# Editing a Nanobody Against a Halovibrio DUF2007 Protein

The target is a DUF2007 domain-containing protein from Halovibrio.

Target sequence: MTQVVSATYNSTMQAVNAYDELISMDFPREKVFFDKDANVVKVIVPDPGQREAQEMLNRHEPVDVQITPYEE

Starting nanobody, numbered sequentially along the chain: DVQLVESGGGLVNPGGSLRLSCAASGRDFDLNLFGWFRQAPGKEREFVVAITQNGVTEDAVSLEGRFTISRDNAKNTVYLQINSLRPEDTAVYYCASAQTWSLSEINPPDSYDYWGQGTLVTVSS

In silico complex, binder last:
Amino acid sequence: MTQVVSATYNSTMQAVNAYDELISMDFPREKVFFDKDANVVKVIVPDPGQREAQEMLNRHEPVDVQITPYEE
Amino acid sequence: DVQLVESGGGLVNPGGSLRLSCAASGRDFDLNLFGWFRQAPGKEREFVVAITQNGVTEDAVSLEGRFTISRDNAKNTVYLQINSLRPEDTAVYYCASAQTWSLSEINPPDSYDYWGQGTLVTVSS
Repeated sequence: MTQVVSATYNSTMQAVNAYDELISMDFPREKVFFDKDANVVKVIVPDPGQREAQEMLNRHEPVDVQITPYEE
Repeated sequence: DVQLVESGGGLVNPGGSLRLSCAASGRDFDLNLFGWFRQAPGKEREFVVAITQNGVTEDAVSLEGRFTISRDNAKNTVYLQINSLRPEDTAVYYCASAQTWSLSEINPPDSYDYWGQGTLVTVSS
């Protein structure tokens, strides 16, 4: 099952740091989304990668964490 | 699944202190936000305090900072330190956890996925 893991941050710096960590850990760029205006980072992950994505997003002090099913 | 077991409740004198523990089972402790709630006789369950995965805390303003939450990820345990106990603090205290959450929606019990069975704190009058 593929899910979207979304985290919202209080600052653009936290969101950028979360985005940069995901890219440095080889998450595909086409599966990682960063909304600078909302300070939201989203990651589309199949089951094997979901815990790692959550750990990375949580490391940067999010103020909102959501997990939703991925729909094409 | 997460299982939560509270302990440390009991009878205490007014003005005393008590530390409650919440032991969590499961591999996902570090992915969860935890909260403490309480329910006094004849009242609805009310929010006390919560702690995020990063250790950021949010407490109920009406409790005047007398309740402090902490977490120990190495021991998979959450704590509630209660100071300056008053008779109105008599309640069953519940530990709860959530993996999805918003700090703006942390007070409603419906925001939490898993609950312990509770531990009774009685403050003598």

All structures and binding outcomes described here come from computational prediction, not measurement.

## Step 1: Threonine 100 to phenylalanine

The binder's Thr100, in CDR3, rests against Gln66 and Ile67 on a strand of the target. With phenylalanine in its place, affinity is predicted to sink far below that of the starting design, which remains the baseline. The variant has no reliable placement on the target. One plausible reading is that an aromatic ring is too bulky to fit beside the strand.

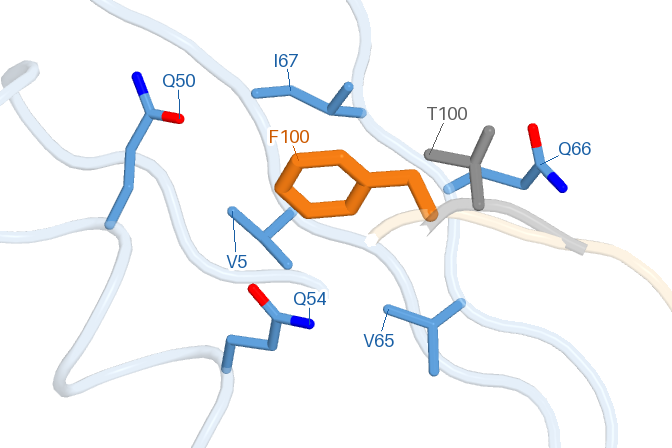
Threonine 100 to phenylalanine, with the old side chain in gray, the new one in orange, and target residues including Gln54, Gln66 and Ile67 in blue. Each close-up shows one of several predicted models, with close polar atoms joined by dashes; a bond that most other predictions lack is treated as absent in the text.

## Step 2: Threonine 100 to serine

This edit takes a methyl group from the same threonine, next to the target's Gln66 and Ile67. Once it is made, the binder is expected to grip far more tightly, and the variant becomes the baseline.

Ser100 still touches Gln66 and now hydrogen-bonds to the backbone of Ile67. A small, unbranched side chain probably brings its hydroxyl to the strand more easily. The gain comes even though the binder's Gln99 loses its hydrogen bond to the target's Gln54.

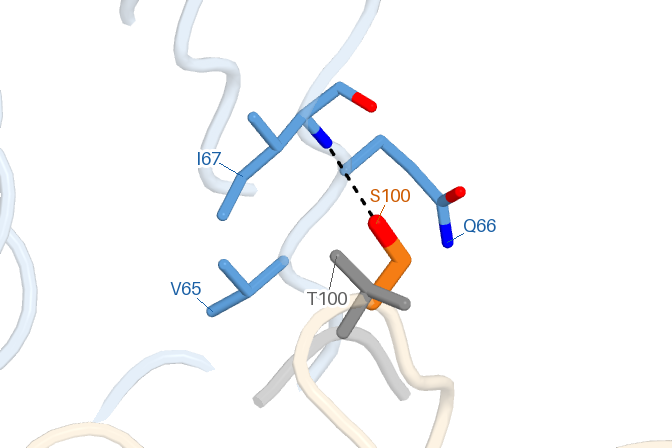
Threonine 100 to serine, beside the target's Val65, Gln66 and Ile67.

## Step 3: Aspartate 113 to asparagine

The binder's Asp113 lies in CDR3 but has no lasting contact with the target. In the asparagine mutant, predicted binding is preserved, and the baseline stands. Asn113 also stays clear of the target, so the charge here seems to matter little.

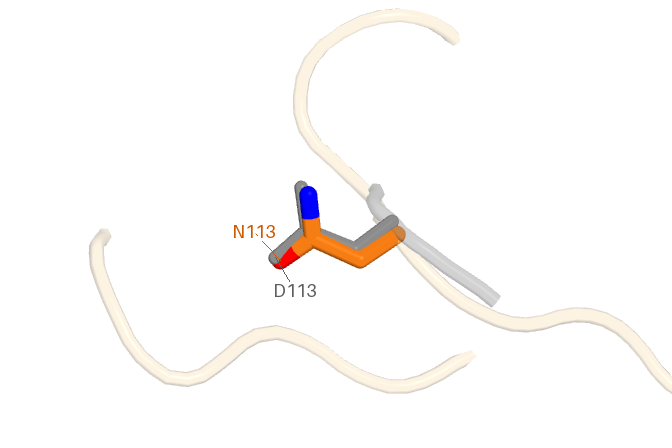
Aspartate 113 to asparagine, with no target residue near enough to show.

## Step 4: Serine 100 to glutamine

The binder's Ser100 lies against the target's Gln66 and bonds to the Ile67 backbone. Glutamine, placed here, shifts predicted binding unfavorably, so serine stays. Gln100 makes the same contacts, which therefore do not explain the loss. The longer, more flexible side chain may cost more to hold in position.

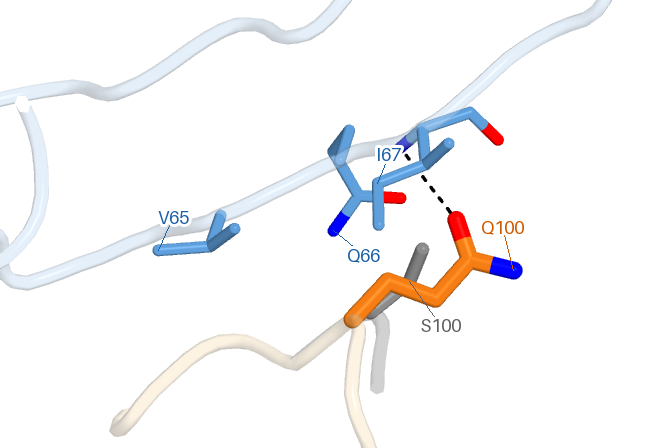
Serine 100 to glutamine, alongside the target's Val65, Gln66 and Ile67.

## Step 5: Leucine 31 to phenylalanine, glutamine 53 to tyrosine and serine 102 to arginine

On the target's helix, the binder's Leu31 (CDR1) leans on Arg51 and Gln54, while its Gln53 (CDR2) hydrogen-bonds to Asn58. Ser102 (CDR3) hydrogen-bonds to Asp64 on the target's strand. The triple variant's predicted affinity falls far below the baseline, and the edits are dropped.

No dependable binding arrangement emerges. Each edit enlarges a side chain already touching the target, so crowding is a reasonable guess, but the blame cannot be assigned to any one of them.

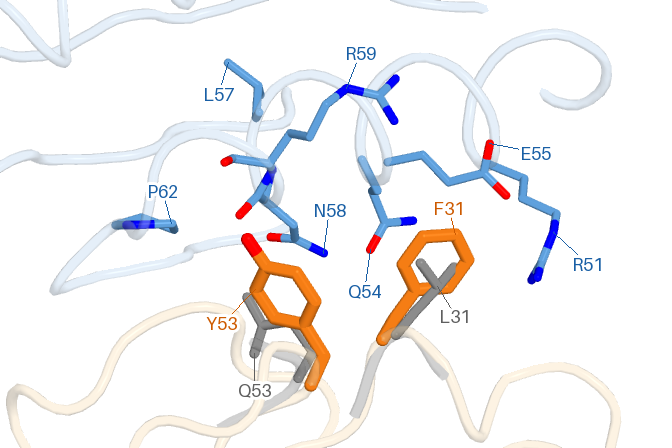
Leucine 31 to phenylalanine and glutamine 53 to tyrosine, laid onto the earlier design's pose near the target's Arg51, Gln54, Glu55 and Asn58.

## Step 6: Aspartate 30 to glutamine

The binder's Asp30, in CDR1, forms a salt bridge with the target's Arg51 but also sits near the like-charged Glu55. Once it becomes glutamine, the modelled grip loosens, and aspartate is kept.

The binder settles differently, with Gln30 hydrogen-bonded to the backbone of Glu71 near the target's C-terminus. The attraction to Arg51 appears to be worth more than relief from any repulsion by Glu55.

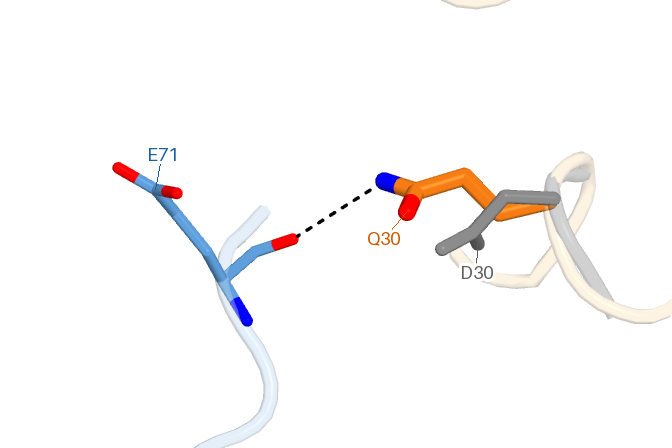
Aspartate 30 to glutamine near the target's Glu71, with the old binder laid onto the new pose.

## Step 7: Leucine 33 to isoleucine, glutamine 53 to methionine and proline 108 to arginine

Of these binder residues, only Gln53 consistently meets the target, touching and hydrogen-bonding to Asn58. Leu33 is in CDR1 and Pro108 in CDR3. In the triple mutant, predicted binding is enhanced, and all three edits enter the baseline.

Met53 lies against Asn58 without the hydrogen bond, Ile33 and Arg108 remain off the interface, and the binder's Trp101 loses its contact with the target's Asp64. These changes offer no clear explanation. Methionine may fit the helix surface well, or the other edits may adjust the loops, but none can be credited alone.

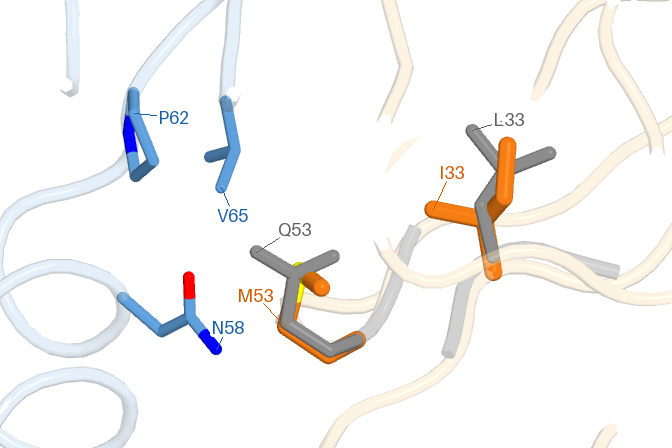
Glutamine 53 to methionine and leucine 33 to isoleucine, with the target's Asn58, Pro62 and Val65.

## Step 8: Leucine 103 to isoleucine

The binder's Leu103, in CDR3, touches the target's Val63, and their backbones share a hydrogen bond. Isoleucine leaves predicted binding about where it was, and the baseline keeps leucine. Both interactions survive, probably because the backbone bond needs no particular side chain and the two isomers offer similar nonpolar surfaces.

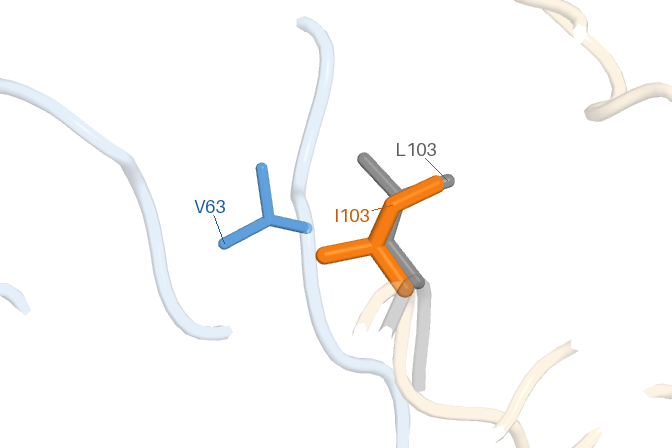
Leucine 103 to isoleucine, next to the target's Val63.

## Step 9: Leucine 31 to tryptophan

In the current baseline, the binder's Leu31 nestles against Arg51, Gln54 and Glu55 of the target's helix. The tryptophan variant's computed affinity drops far below the baseline, so leucine remains. The prediction finds no convincing way to seat this variant. As with the combination containing Phe31, the result suggests that a large, rigid ring does not fit where leucine does.

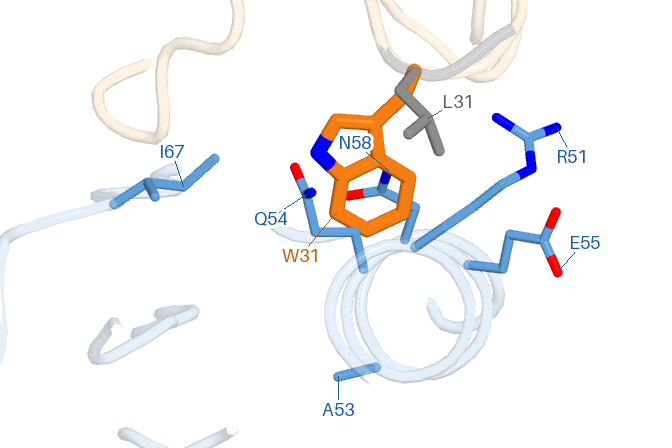
Leucine 31 to tryptophan, laid onto the earlier design's pose beside the target's Arg51, Gln54 and Glu55.

## Step 10: Aspartate 30 to serine

This edit puts a short, neutral side chain in place of the binder's Asp30, which pairs with the target's Arg51 close to Glu55. Once it is made, the binder is predicted to hold far more loosely, and the baseline is unchanged.

Ser30 only grazes Arg51 and Glu55. The binder's Gln99 gains contact with the target's Ile67, but that apparently cannot make up for the missing salt bridge.

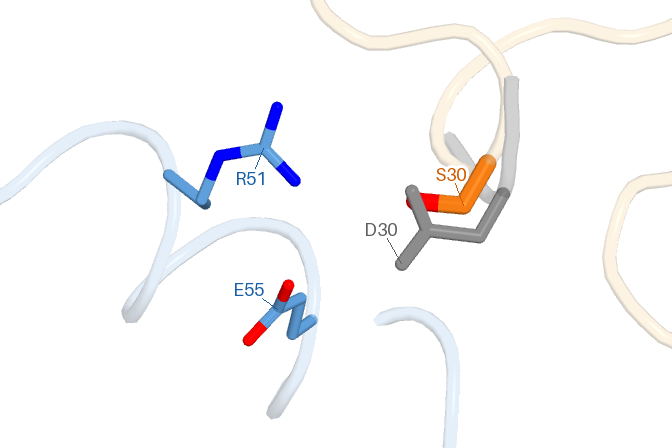
Aspartate 30 to serine, facing the target's Arg51 and Glu55.

## Step 11: Aspartate 30 to serine, methionine 53 to glutamine and glutamine 99 to glycine

The binder's Asp30 pairs with the target's Arg51, Met53 rests on Asn58, and Gln99 in CDR3 only brushes Gln54, Val65 and Ile67. In this mutant, predicted binding is greatly diminished, and no edit is retained.

Ser30 scarcely reaches Arg51, Gln53 still meets Asn58, and Gly99 has faint contact with Val65 and Ile67. Serine 30 caused a large predicted loss on its own, so this step says little about the other two edits, except that they do not rescue it.

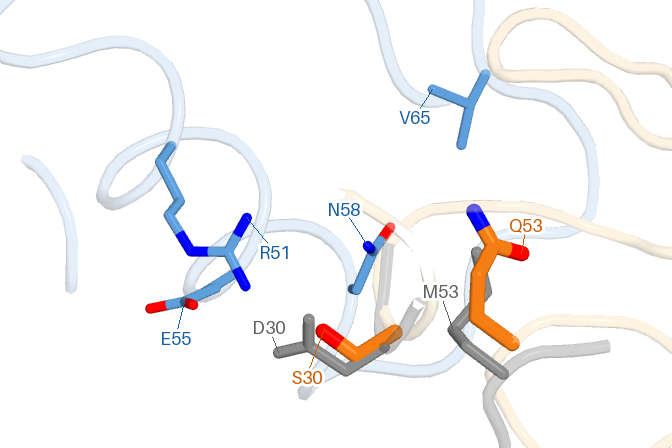
Aspartate 30 to serine and methionine 53 to glutamine, with the target's Arg51, Glu55 and Asn58.

## Step 12: Serine 100 to arginine, tryptophan 101 to tyrosine and serine 102 to lysine

These CDR3 residues run along the target's strand. Ser100 bonds to the Ile67 backbone and Ser102 to Asp64. Between them, Trp101 covers Pro62, Val63 and Val65 and makes backbone hydrogen bonds with Val65 and Gln66. Together, the edits shift predicted binding sharply for the worse, and the baseline holds.

Arg100 loses the bond to Ile67. Tyr101 keeps its hold on Val65 and bonds to the target's Asn58, but gives up Pro62, Val63 and Gln66. Lys102 touches Asp64 without forming a salt bridge, and the binder's Asn54 loses contact with the target's Glu61. The fit along the strand seems broadly weakened, though each edit's share is unknown.

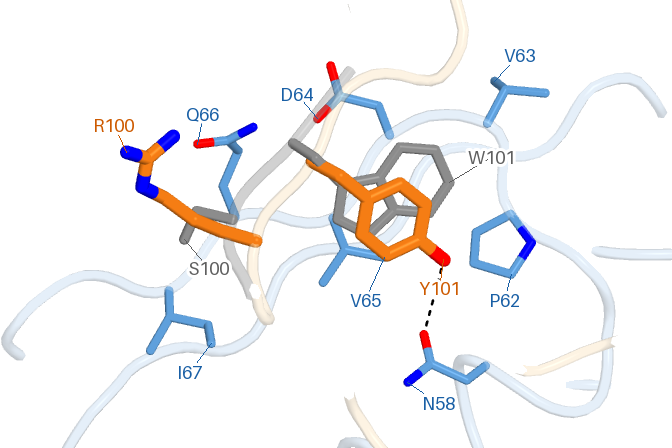
Tryptophan 101 to tyrosine and serine 100 to arginine, with the target's Asn58 and its stretch from Pro62 to Ile67.

## Step 13: Methionine 53 to threonine

The binder's Met53 reaches from CDR2 to the target's Asn58. With threonine there, expected affinity sinks far below the baseline, and methionine stays. The binder docks differently, leaving Thr53 without a persistent partner. Methionine and glutamine can both span the gap to Asn58, whereas the short, branched threonine perhaps cannot.

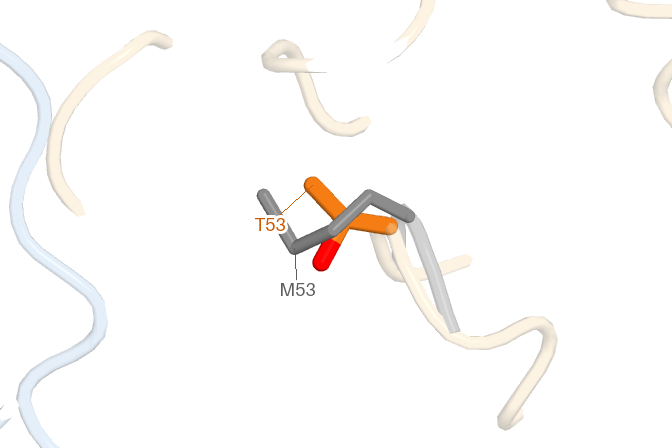
Methionine 53 to threonine, with the old binder laid onto the new pose and no target residue near enough to show.

## Step 14: Serine 100 to alanine

This edit removes the hydroxyl from the binder's Ser100, which touches the target's Gln66 and bonds to the Ile67 backbone. Once it is made, the predicted grip weakens, so serine is retained.

Ala100 merely skims Val65, Gln66 and Ile67, although the binder's Gln99 regains its hydrogen bond to the target's Gln54. Alanine is small but cannot make the side-chain bond, while glutamine bonds but is long. Serine likely does best because it combines small size with a hydrogen-bonding group.

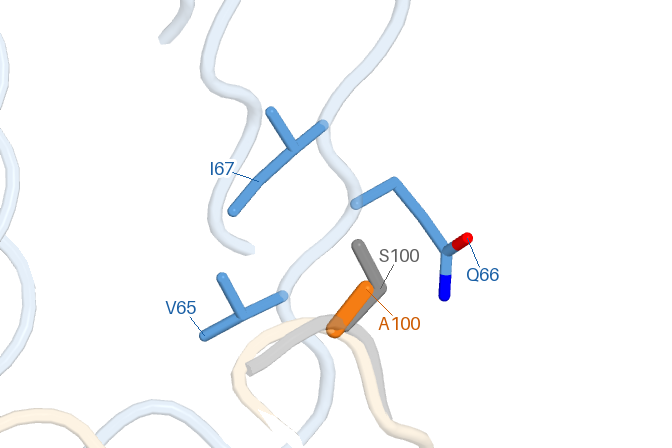
Serine 100 to alanine, beside the target's Val65, Gln66 and Ile67.

## Step 15: Methionine 53 to glutamine, serine 100 to threonine and leucine 103 to arginine

The binder's Met53 meets the target's Asn58, Ser100 meets Gln66 and Ile67, and Leu103 meets Val63. The first two edits restore starting residues. In the triple mutant, computed binding is greatly diminished, and the baseline is kept.

The binder moves to another patch of the target, where Gln53 brushes Asp35, Thr100 lies against Phe34 and Lys36, and Arg103 makes a backbone hydrogen bond with Asp37. Threonine 100 has already fared much worse than serine and probably contributes, but Arg103 cannot be judged separately.

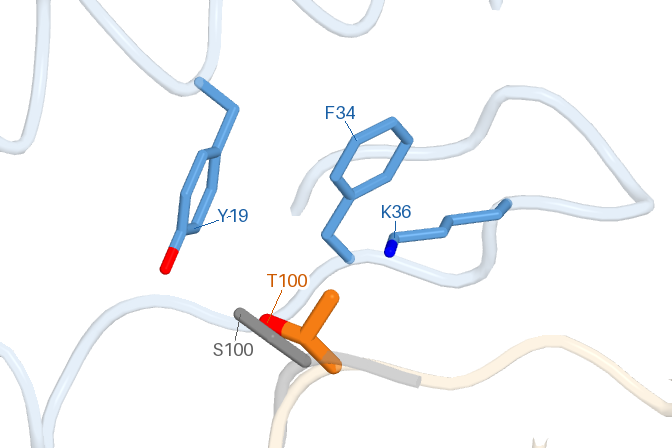
Serine 100 to threonine near the target's Tyr19, Phe34 and Lys36, with the old binder laid onto the new pose.

## Step 16: Aspartate 30 to asparagine

Asparagine has nearly the shape of the binder's Asp30, the partner of the target's Arg51, but lacks its charge. Placed in the baseline, it shifts predicted binding very unfavorably and is not adopted.

The binder repositions, and Asn30 has only a glancing contact with the target's Glu71. Glutamine, serine and asparagine all lose the salt bridge and all fare worse, which points to the negative charge as the feature that matters.

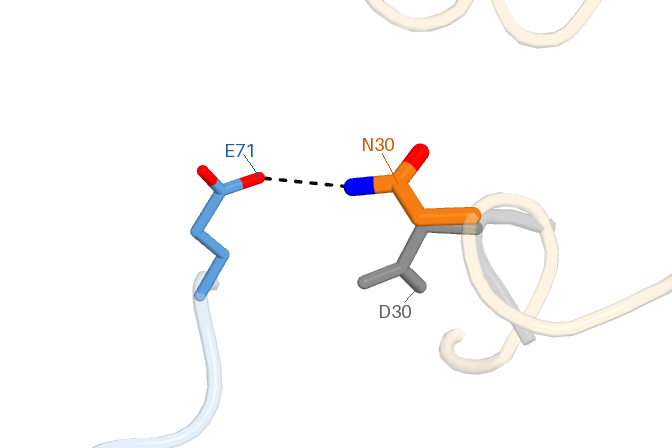
Aspartate 30 to asparagine near the target's Glu71, with the old binder laid onto the new pose.

## The resulting design

The best design is the baseline set in step 7. It carries threonine 100 to serine, leucine 33 to isoleucine, glutamine 53 to methionine and proline 108 to arginine. It is predicted to bind far better than the starting nanobody, with moderate confidence in the modelled interface.

Final sequence: DVQLVESGGGLVNPGGSLRLSCAASGRDFDLNIFGWFRQAPGKEREFVVAITMNGVTEDAVSLEGRFTISRDNAKNTVYLQINSLRPEDTAVYYCASAQSWSLSEINRPDSYDYWGQGTLVTVSS

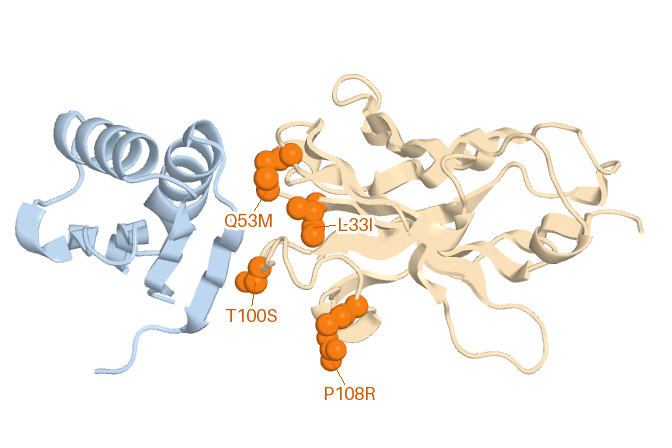
The whole final complex, with the target in pale blue, the binder in pale orange, and side chains that differ from the start as orange spheres.

## What this target wants from a binder

The predictions favor a binder that holds both the target's helix, from Arg51 to Asn58, and its strand, from Val63 to Ile67.

At the helix, they favor aspartate at binder position 30 to pair with Arg51, despite the nearby Glu55. Position 31 suits a moderately sized aliphatic residue such as leucine, and position 53 a long, flexible one such as methionine that reaches Asn58. The binder's Asp28 also pairs with Arg51, and its Asn54 bonds to the Asn58 backbone, though neither was varied.

At the strand, the clearest preference is for serine at binder position 100, small and able to bond to the Ile67 backbone. Trp101 supplies broad nonpolar contact and backbone pairing, and Ser102 bonds to Asp64, although both were changed only in combinations. Position 103 accepts leucine or isoleucine against Val63.

The predictions argue against neutralizing position 30, placing threonine at 53, or putting bulky aromatic rings at 31 or 100. They also disfavor every tested combination that brings arginine or lysine into positions 100 to 103, without showing that the charge itself is responsible.